# Minibinder variants against a Croceicoccus monooxygenase

The target is an antibiotic biosynthesis monooxygenase from Croceicoccus, or possibly one domain of it.

Target sequence: MQVIVAGWIKMAGDAAPTLQSATGHIDAALAEKGCLAYEWAVYPDKPDTILVFERWDSVDTLIAHLNAEPYFAMGGHLEAAGIAGADVLCHSVTGSQNIYGNDGLIAEEIFGQRTR

Starting binder: SIDGEYDGLFGFSRMSEPMQEFIRAFFERDPEFFARLRAASERGESREEIAQRLQILLALDAYLRSLIEDGSGTPEEIAAVRAKMREVVE

Predicted complex (target, then binder):
Amino acid sequence: MQVIVAGWIKMAGDAAPTLQSATGHIDAALAEKGCLAYEWAVYPDKPDTILVFERWDSVDTLIAHLNAEPYFAMGGHLEAAGIAGADVLCHSVTGSQNIYGNDGLIAEEIFGQRTR
Amino acid sequence: SIDGEYDGLFGFSRMSEPMQEFIRAFFERDPEFFARLRAASERGESREEIAQRLQILLALDAYLRSLIEDGSGTPEEIAAVRAKMREVVE
Repeated sequence: MQVIVAGWIKMAGDAAPTLQSATGHIDAALAEKGCLAYEWAVYPDKPDTILVFERWDSVDTLIAHLNAEPYFAMGGHLEAAGIAGADVLCHSVTGSQNIYGNDGLIAEEIFGQRTR
Repeated sequence: SIDGEYDGLFGFSRMSEPMQEFIRAFFERDPEFFARLRAASERGESREEIAQRLQILLALDAYLRSLIEDGSGTPEEIAAVRAKMREVVE
């Protein structure tokens, strides 16, 4: 069962410099077994706020990440820069489907419910 | 035993094996932080409060080691991280 990690982290100041110096930690996380996505980005209109989005192919691979050097090093990087707040959750995924078909149109159904 | 002492201070036996290895290696490198966490316990801090301080220390230590090993940290940045680590245990 895939897991999605999503939320935000607010920094004490501008987040862009912190993320620019954290690319090594991000690259290391992307190389971990089971990492399907690992995206950290600054909001366009909230310079102190980081959007976090990750996908892991299982709970086990997320747990392995949470015990690995890239996770701790990122946490220390943020702690050293000053964390002001956070709201980050993991979500178990019971199903996934494409929103768009091969024709580029919105699928006729989303999880069995008609879009039109 | 040392594991028993860790368990009494911050609940070591309930932690994952990778986390236990991180903790052992950290205190082996920097035994002074163990002494400071023990002192916090003697002043009356709870097992959970000690575990929270340790979590922050492990994160800062991992970042510090990355700065040194990658050669990317300036002396000022390294000193700032070390100072932050000392603040965590004061």

All structures and binding outcomes here are computed predictions rather than measurements.

## A62S and K84I

With A62S and K84I, the binder is predicted to bind more weakly than the starting design, which remains the baseline. Binder Ala62 originally rests against target Phe72 and Ala73, while Lys84 grazes target Glu79. The variant cannot be placed reliably on the target. A hydroxyl may suit that nonpolar patch poorly, but either mutation could be responsible.

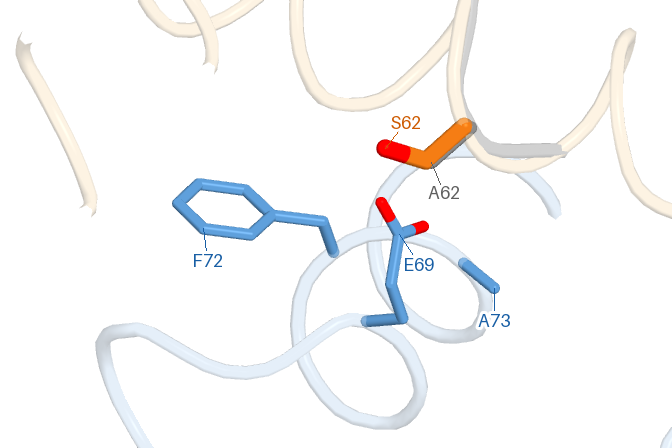
A62S near target Glu69, Phe72 and Ala73, with the old side chain gray, the new one orange and target residues blue. These views use one predicted model apiece and draw its polar contacts as dashes; only those that persist from model to model count as bonds in the text.

## F22Y

F22Y makes predicted binding much weaker and is dropped. Binder Phe22, on helix 2, lies across target Asn67, Ala68, Glu69 and Phe72. Tyrosine adds only a hydroxyl, yet no dependable complex emerges. The rigid ring may hold that group where it does not fit.

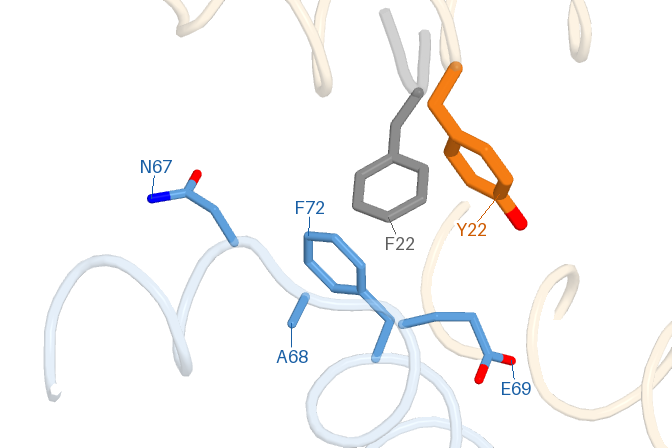
F22Y beside target Asn67, Ala68, Glu69 and Phe72.

## F22V

The F22V variant is also predicted to bind far more weakly, so Phe22 stays. Its position on the target is uncertain. A short, branched valine probably cannot span the distance that the ring covers, from target Asn67 to Phe72.

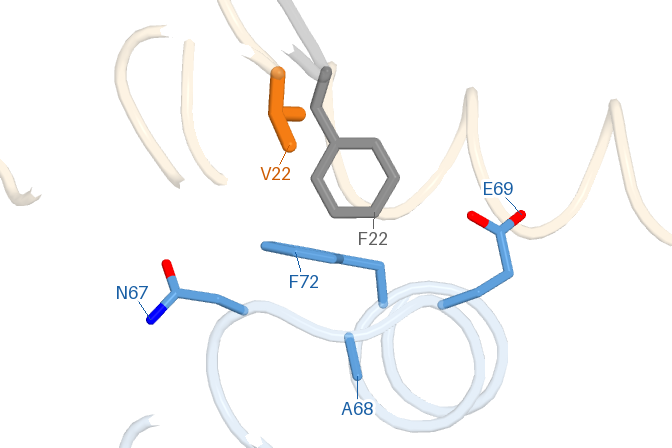
F22V with target Asn67, Ala68, Glu69 and Phe72.

## A59M

A59M is predicted to bind more tightly and becomes the baseline. Binder Ala59, on helix 4, only brushes target Phe72, Gly75 and Gly76. Methionine settles against Tyr71, Phe72 and Gly75, and neighboring binder Leu58 gains contact with Phe72. Glycine leaves room on the surface of the target helix, which a long, flexible, nonpolar side chain plausibly fills.

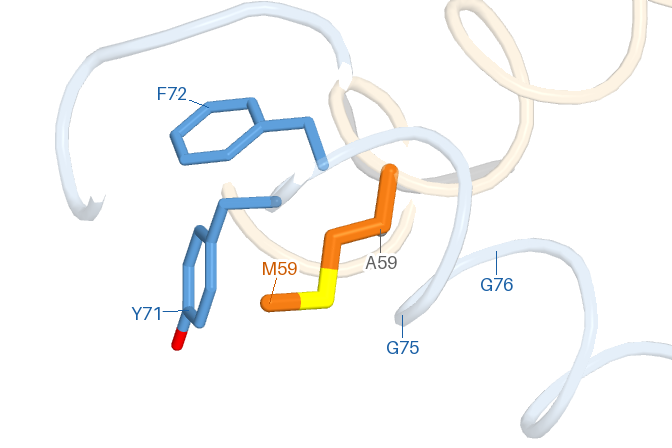
A59M among target Tyr71, Phe72, Gly75 and Gly76.

## P18Q and A62M

Together, P18Q and A62M give much weaker predicted binding and are discarded. Binder Pro18 sits against target Asn67, which glutamine scarcely reaches. Met62 keeps alanine's contacts with target Phe72 and Ala73 and extends to Glu69. Crowding at 62 or the loss of proline's rigidity could explain the decline.

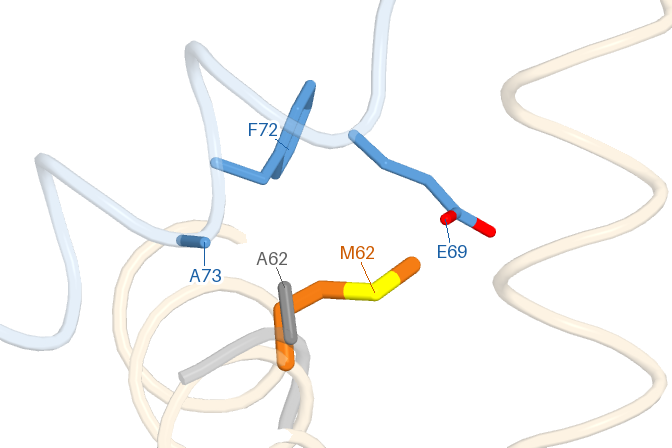
A62M next to target Glu69, Phe72 and Ala73.

## A80R

A80R leaves predicted binding essentially unchanged and is not kept. Neither alanine nor arginine at this position on binder helix 5 makes lasting contact with the target, so the added charge has no evident partner there.

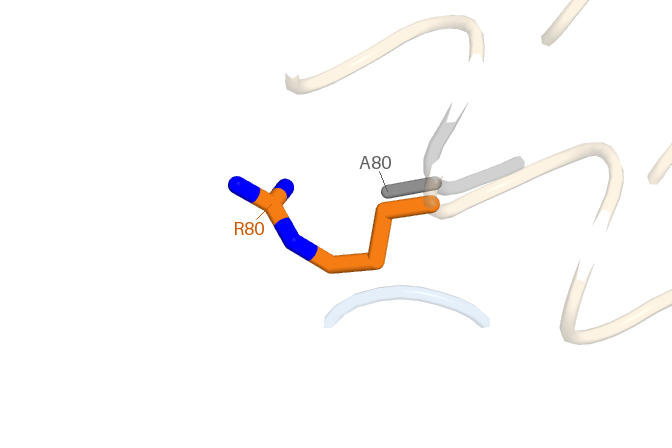
A80R in the binder, with no target residue close enough to show.

## I2L

The I2L variant is predicted to bind about as tightly as the baseline, which stands. This exchange of similar nonpolar side chains on binder helix 1 involves no steady target contact before or after.

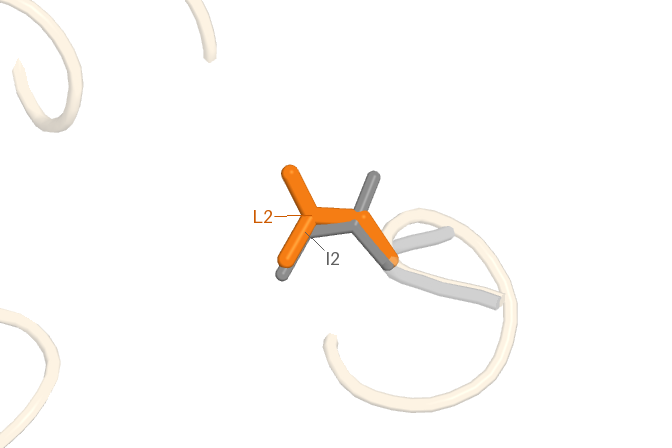
I2L, with no target residue near enough to draw.

## F22S and Y63H

Combining F22S with Y63H weakens predicted binding, and neither is retained. Ser22 gives up all of phenylalanine's contacts, and binder Pro18 comes away from target Asn67. Binder Tyr63 covers target Gly76, His77 and Ala80; histidine keeps Gly76 and His77 and hydrogen bonds to the latter, but misses Ala80. The new bond apparently does not repay the combined loss of packing.

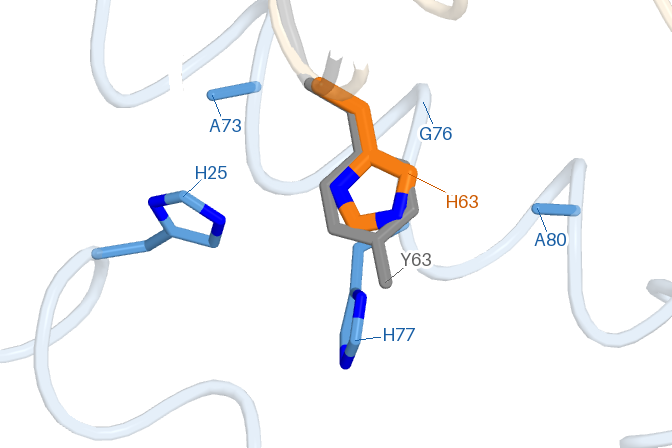
Y63H near target His25, Gly76, His77 and Ala80.

## M59N and L60V

The M59N and L60V pair is predicted to bind far more weakly and is set aside. Of methionine's target partners, Asn59 retains only Phe72, which binder Leu58 now loses. Binder Leu60 lies against target Gly76, Glu79 and Ala80, whereas valine merely skims Gly76 and Glu79. Both mutations shorten central side chains, probably leaving the interface underfilled.

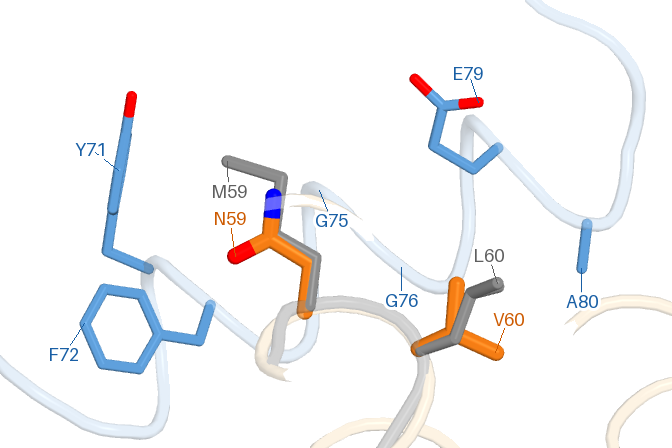
M59N and L60V facing target Tyr71, Phe72, Gly75, Gly76, Glu79 and Ala80.

## L58F and K84E

Predicted binding is much weaker with L58F and K84E, so the baseline holds. Binder Leu58 contacts target Phe72 and Lys84 lightly touches target Glu79, but the variant has no trustworthy binding arrangement. A larger ring might crowd Phe72, and glutamate might repel Glu79; the effects cannot be separated.

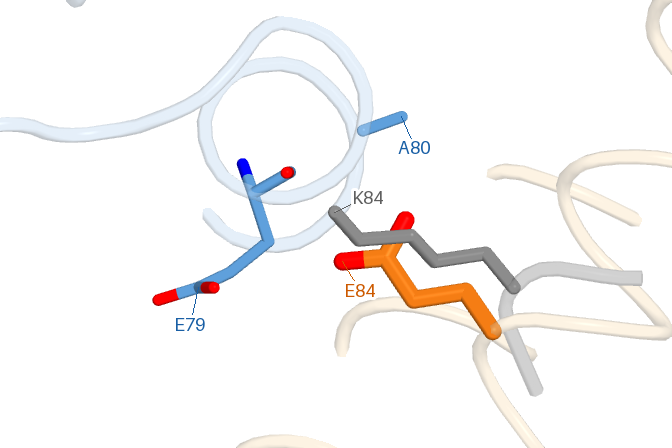
K84E near target Glu79 and Ala80.

## L58I and Y63H

A binder carrying L58I and Y63H is predicted to bind more weakly and is not carried forward. Ile58 preserves the contact with target Phe72. His63 again hydrogen bonds to target His77 while losing Ala80, and the salt bridge from binder Arg65 to target Glu69 disappears. Suspicion falls on histidine, now present in two weaker variants, although it never appears alone.

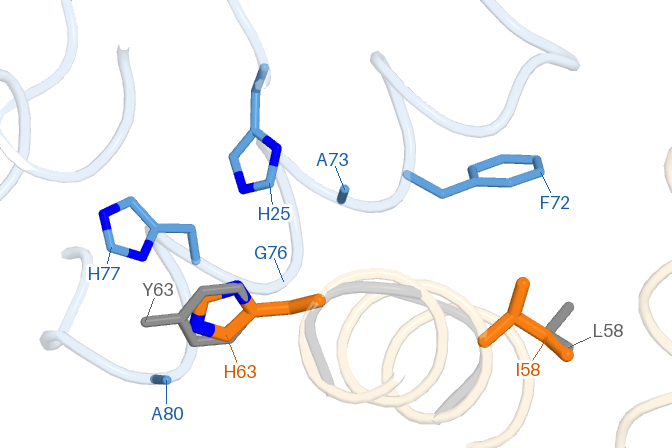
Y63H and L58I with target Phe72, Gly76, His77 and Ala80.

## I56T and S66P

I56T with S66P sharply weakens predicted binding, and both are dropped. Binder Thr56 still meets target Glu79, as isoleucine does, while Pro66 loses serine's faint contact with target His25. Elsewhere, binder Leu60 parts from target Gly76, Ala62 from Ala73, and Arg65 from Glu69. Proline cannot donate a backbone hydrogen bond, so these scattered losses may reflect a distorted helix 4, though threonine could contribute.

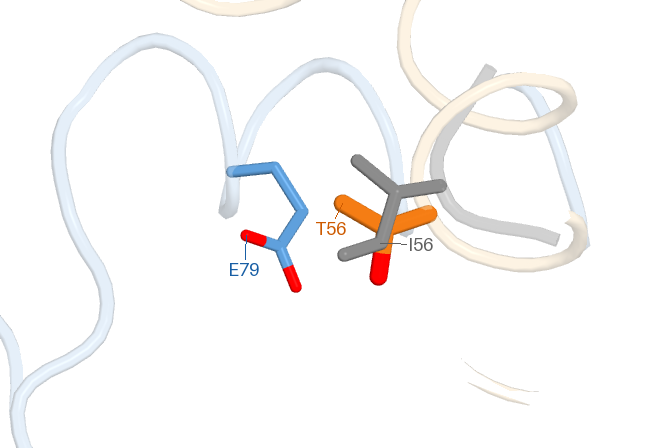
I56T beside target Glu79.

## L60F

On its own, L60F is predicted to bind more weakly, and leucine stays. Phenylalanine reaches the same target residues, Gly76, Glu79 and Ala80. However, binder Ile56 loses target Glu79 and Pro18 loses target Asn67, suggesting that the bulkier ring nudges the binder out of position.

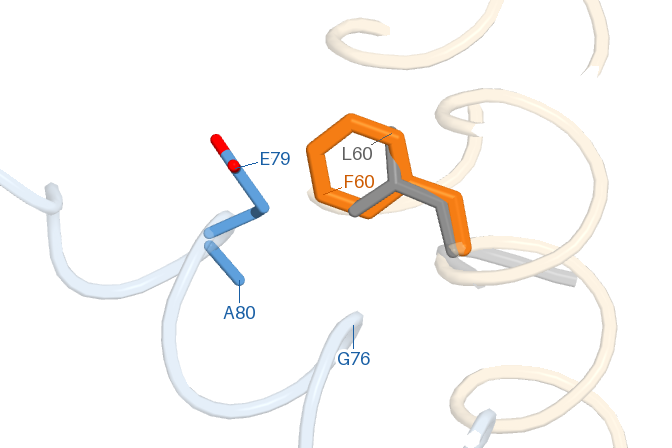
L60F against target Gly76, Glu79 and Ala80.

## L60Y and Y63V

The variant with L60Y and Y63V is predicted to bind much more weakly and is discarded. In the baseline, binder Leu60 and Tyr63 jointly cover target Gly76, His77, Glu79 and Ala80. The new complex is too uncertain to interpret, but excess bulk at 60 and insufficient reach at 63 are both plausible causes.

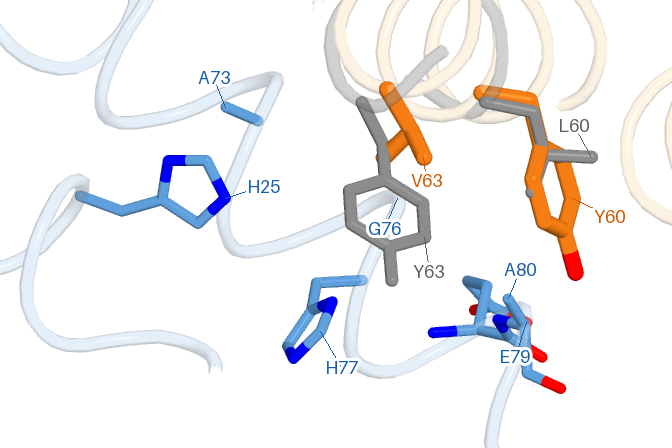
Y63V and L60Y near target Gly76, His77, Glu79 and Ala80.

## G8P and F22R

With G8P and F22R, the binder is predicted to bind more tightly, and both mutations join the baseline. Arg22 keeps phenylalanine's contact with target Phe72, hydrogen bonds to the backbone of Asn67 and forms a salt bridge with Glu69. The contact with target Ala68 goes, as does that between binder Pro18 and Asn67.

Arginine seems suited to this site because its flexible stem can lie against a ring while its charged tip finds polar partners. Binder position 8, on helix 1, has no steady target contact as glycine or proline, but could affect the fold, so the gain belongs to the pair.

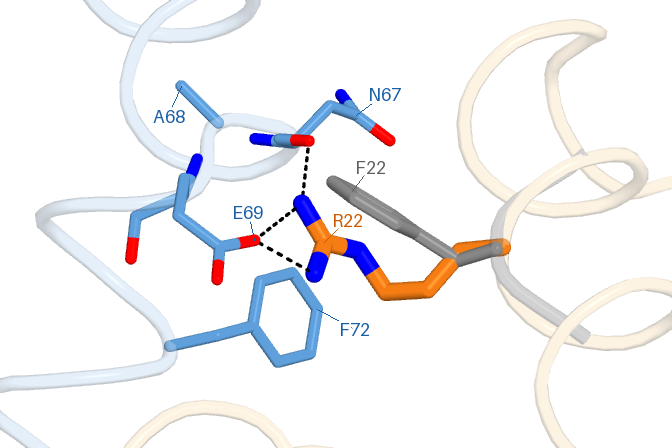
F22R with target Asn67, Ala68, Glu69 and Phe72.

## Y63T

Y63T is predicted to bind more weakly than the new baseline and is not kept. Binder Thr63 still contacts target Gly76 and His77 and adds hydrogen bonds to the backbone of Ala73 and His77. Like histidine, it fails to reach target Ala80. Tyrosine's broad coverage appears to be worth more here than the added bonds.

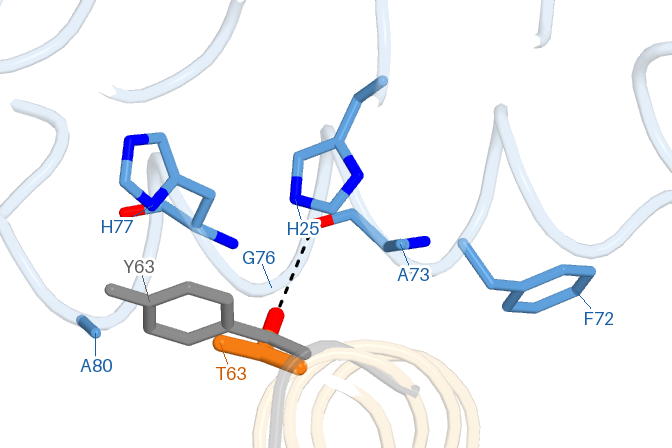
Y63T near target Ala73, Gly76, His77 and Ala80.

## I68L

I68L makes no appreciable difference to predicted binding, and the baseline is unchanged. Although binder position 68 lies on helix 4, neither isoleucine nor leucine engages the target steadily.

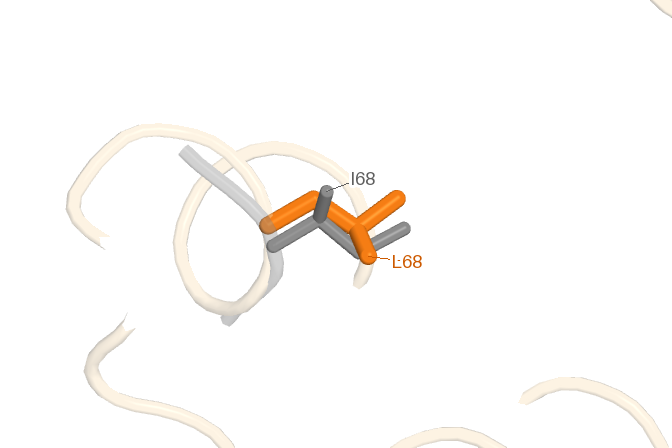
I68L, with no target residue within drawing range.

## The final design

The best design carries G8P, F22R and A59M. It is predicted to bind far more tightly than the starting binder, and its interface is modelled with confidence.

Final binder: SIDGEYDPLFGFSRMSEPMQERIRAFFERDPEFFARLRAASERGESREEIAQRLQILLMLDAYLRSLIEDGSGTPEEIAAVRAKMREVVE

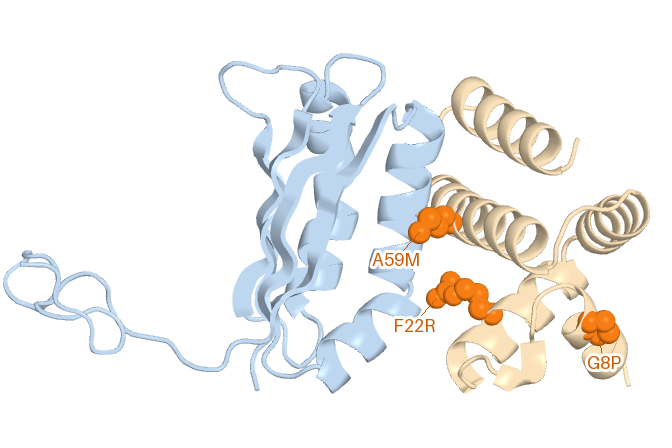
The final complex, with the target pale blue, the binder pale orange and side chains that differ from the start as orange spheres.

## What this target wants from a binder

The predictions favor close nonpolar coverage of the mostly helical target stretch from Asn67 to Ala80. Target Phe72 is the hub, surrounded by binder Met19, Arg22, Leu58, Met59 and Ala62. Position 59 benefits from a long, flexible, nonpolar side chain. Farther along, Leu60 fits better than phenylalanine, and Tyr63 spans target Gly76, His77 and Ala80 better than the smaller polar replacements. Binder Ile56 and Lys84 complete this end, against target Glu79 and Ala80 respectively.

At the other end, the predictions favor polar partners: binder Ser16 and Arg22 hydrogen bond to target Asn67, and Arg22 and Arg65 pair with target Glu69. Position 22 appears to need reach, supplied by phenylalanine or, alongside Pro8, by arginine.

The models argue against tyrosine or short side chains at binder position 22, aromatic rings at 60, and trading packing for hydrogen bonds at 63. Shrinking 59 and 60, replacing Ala62, putting proline at 66 and placing a negative charge near target Glu79 also look unfavorable, though each is seen only in combined mutations. The changes tried at binder positions 2, 68 and 80 have little predicted effect.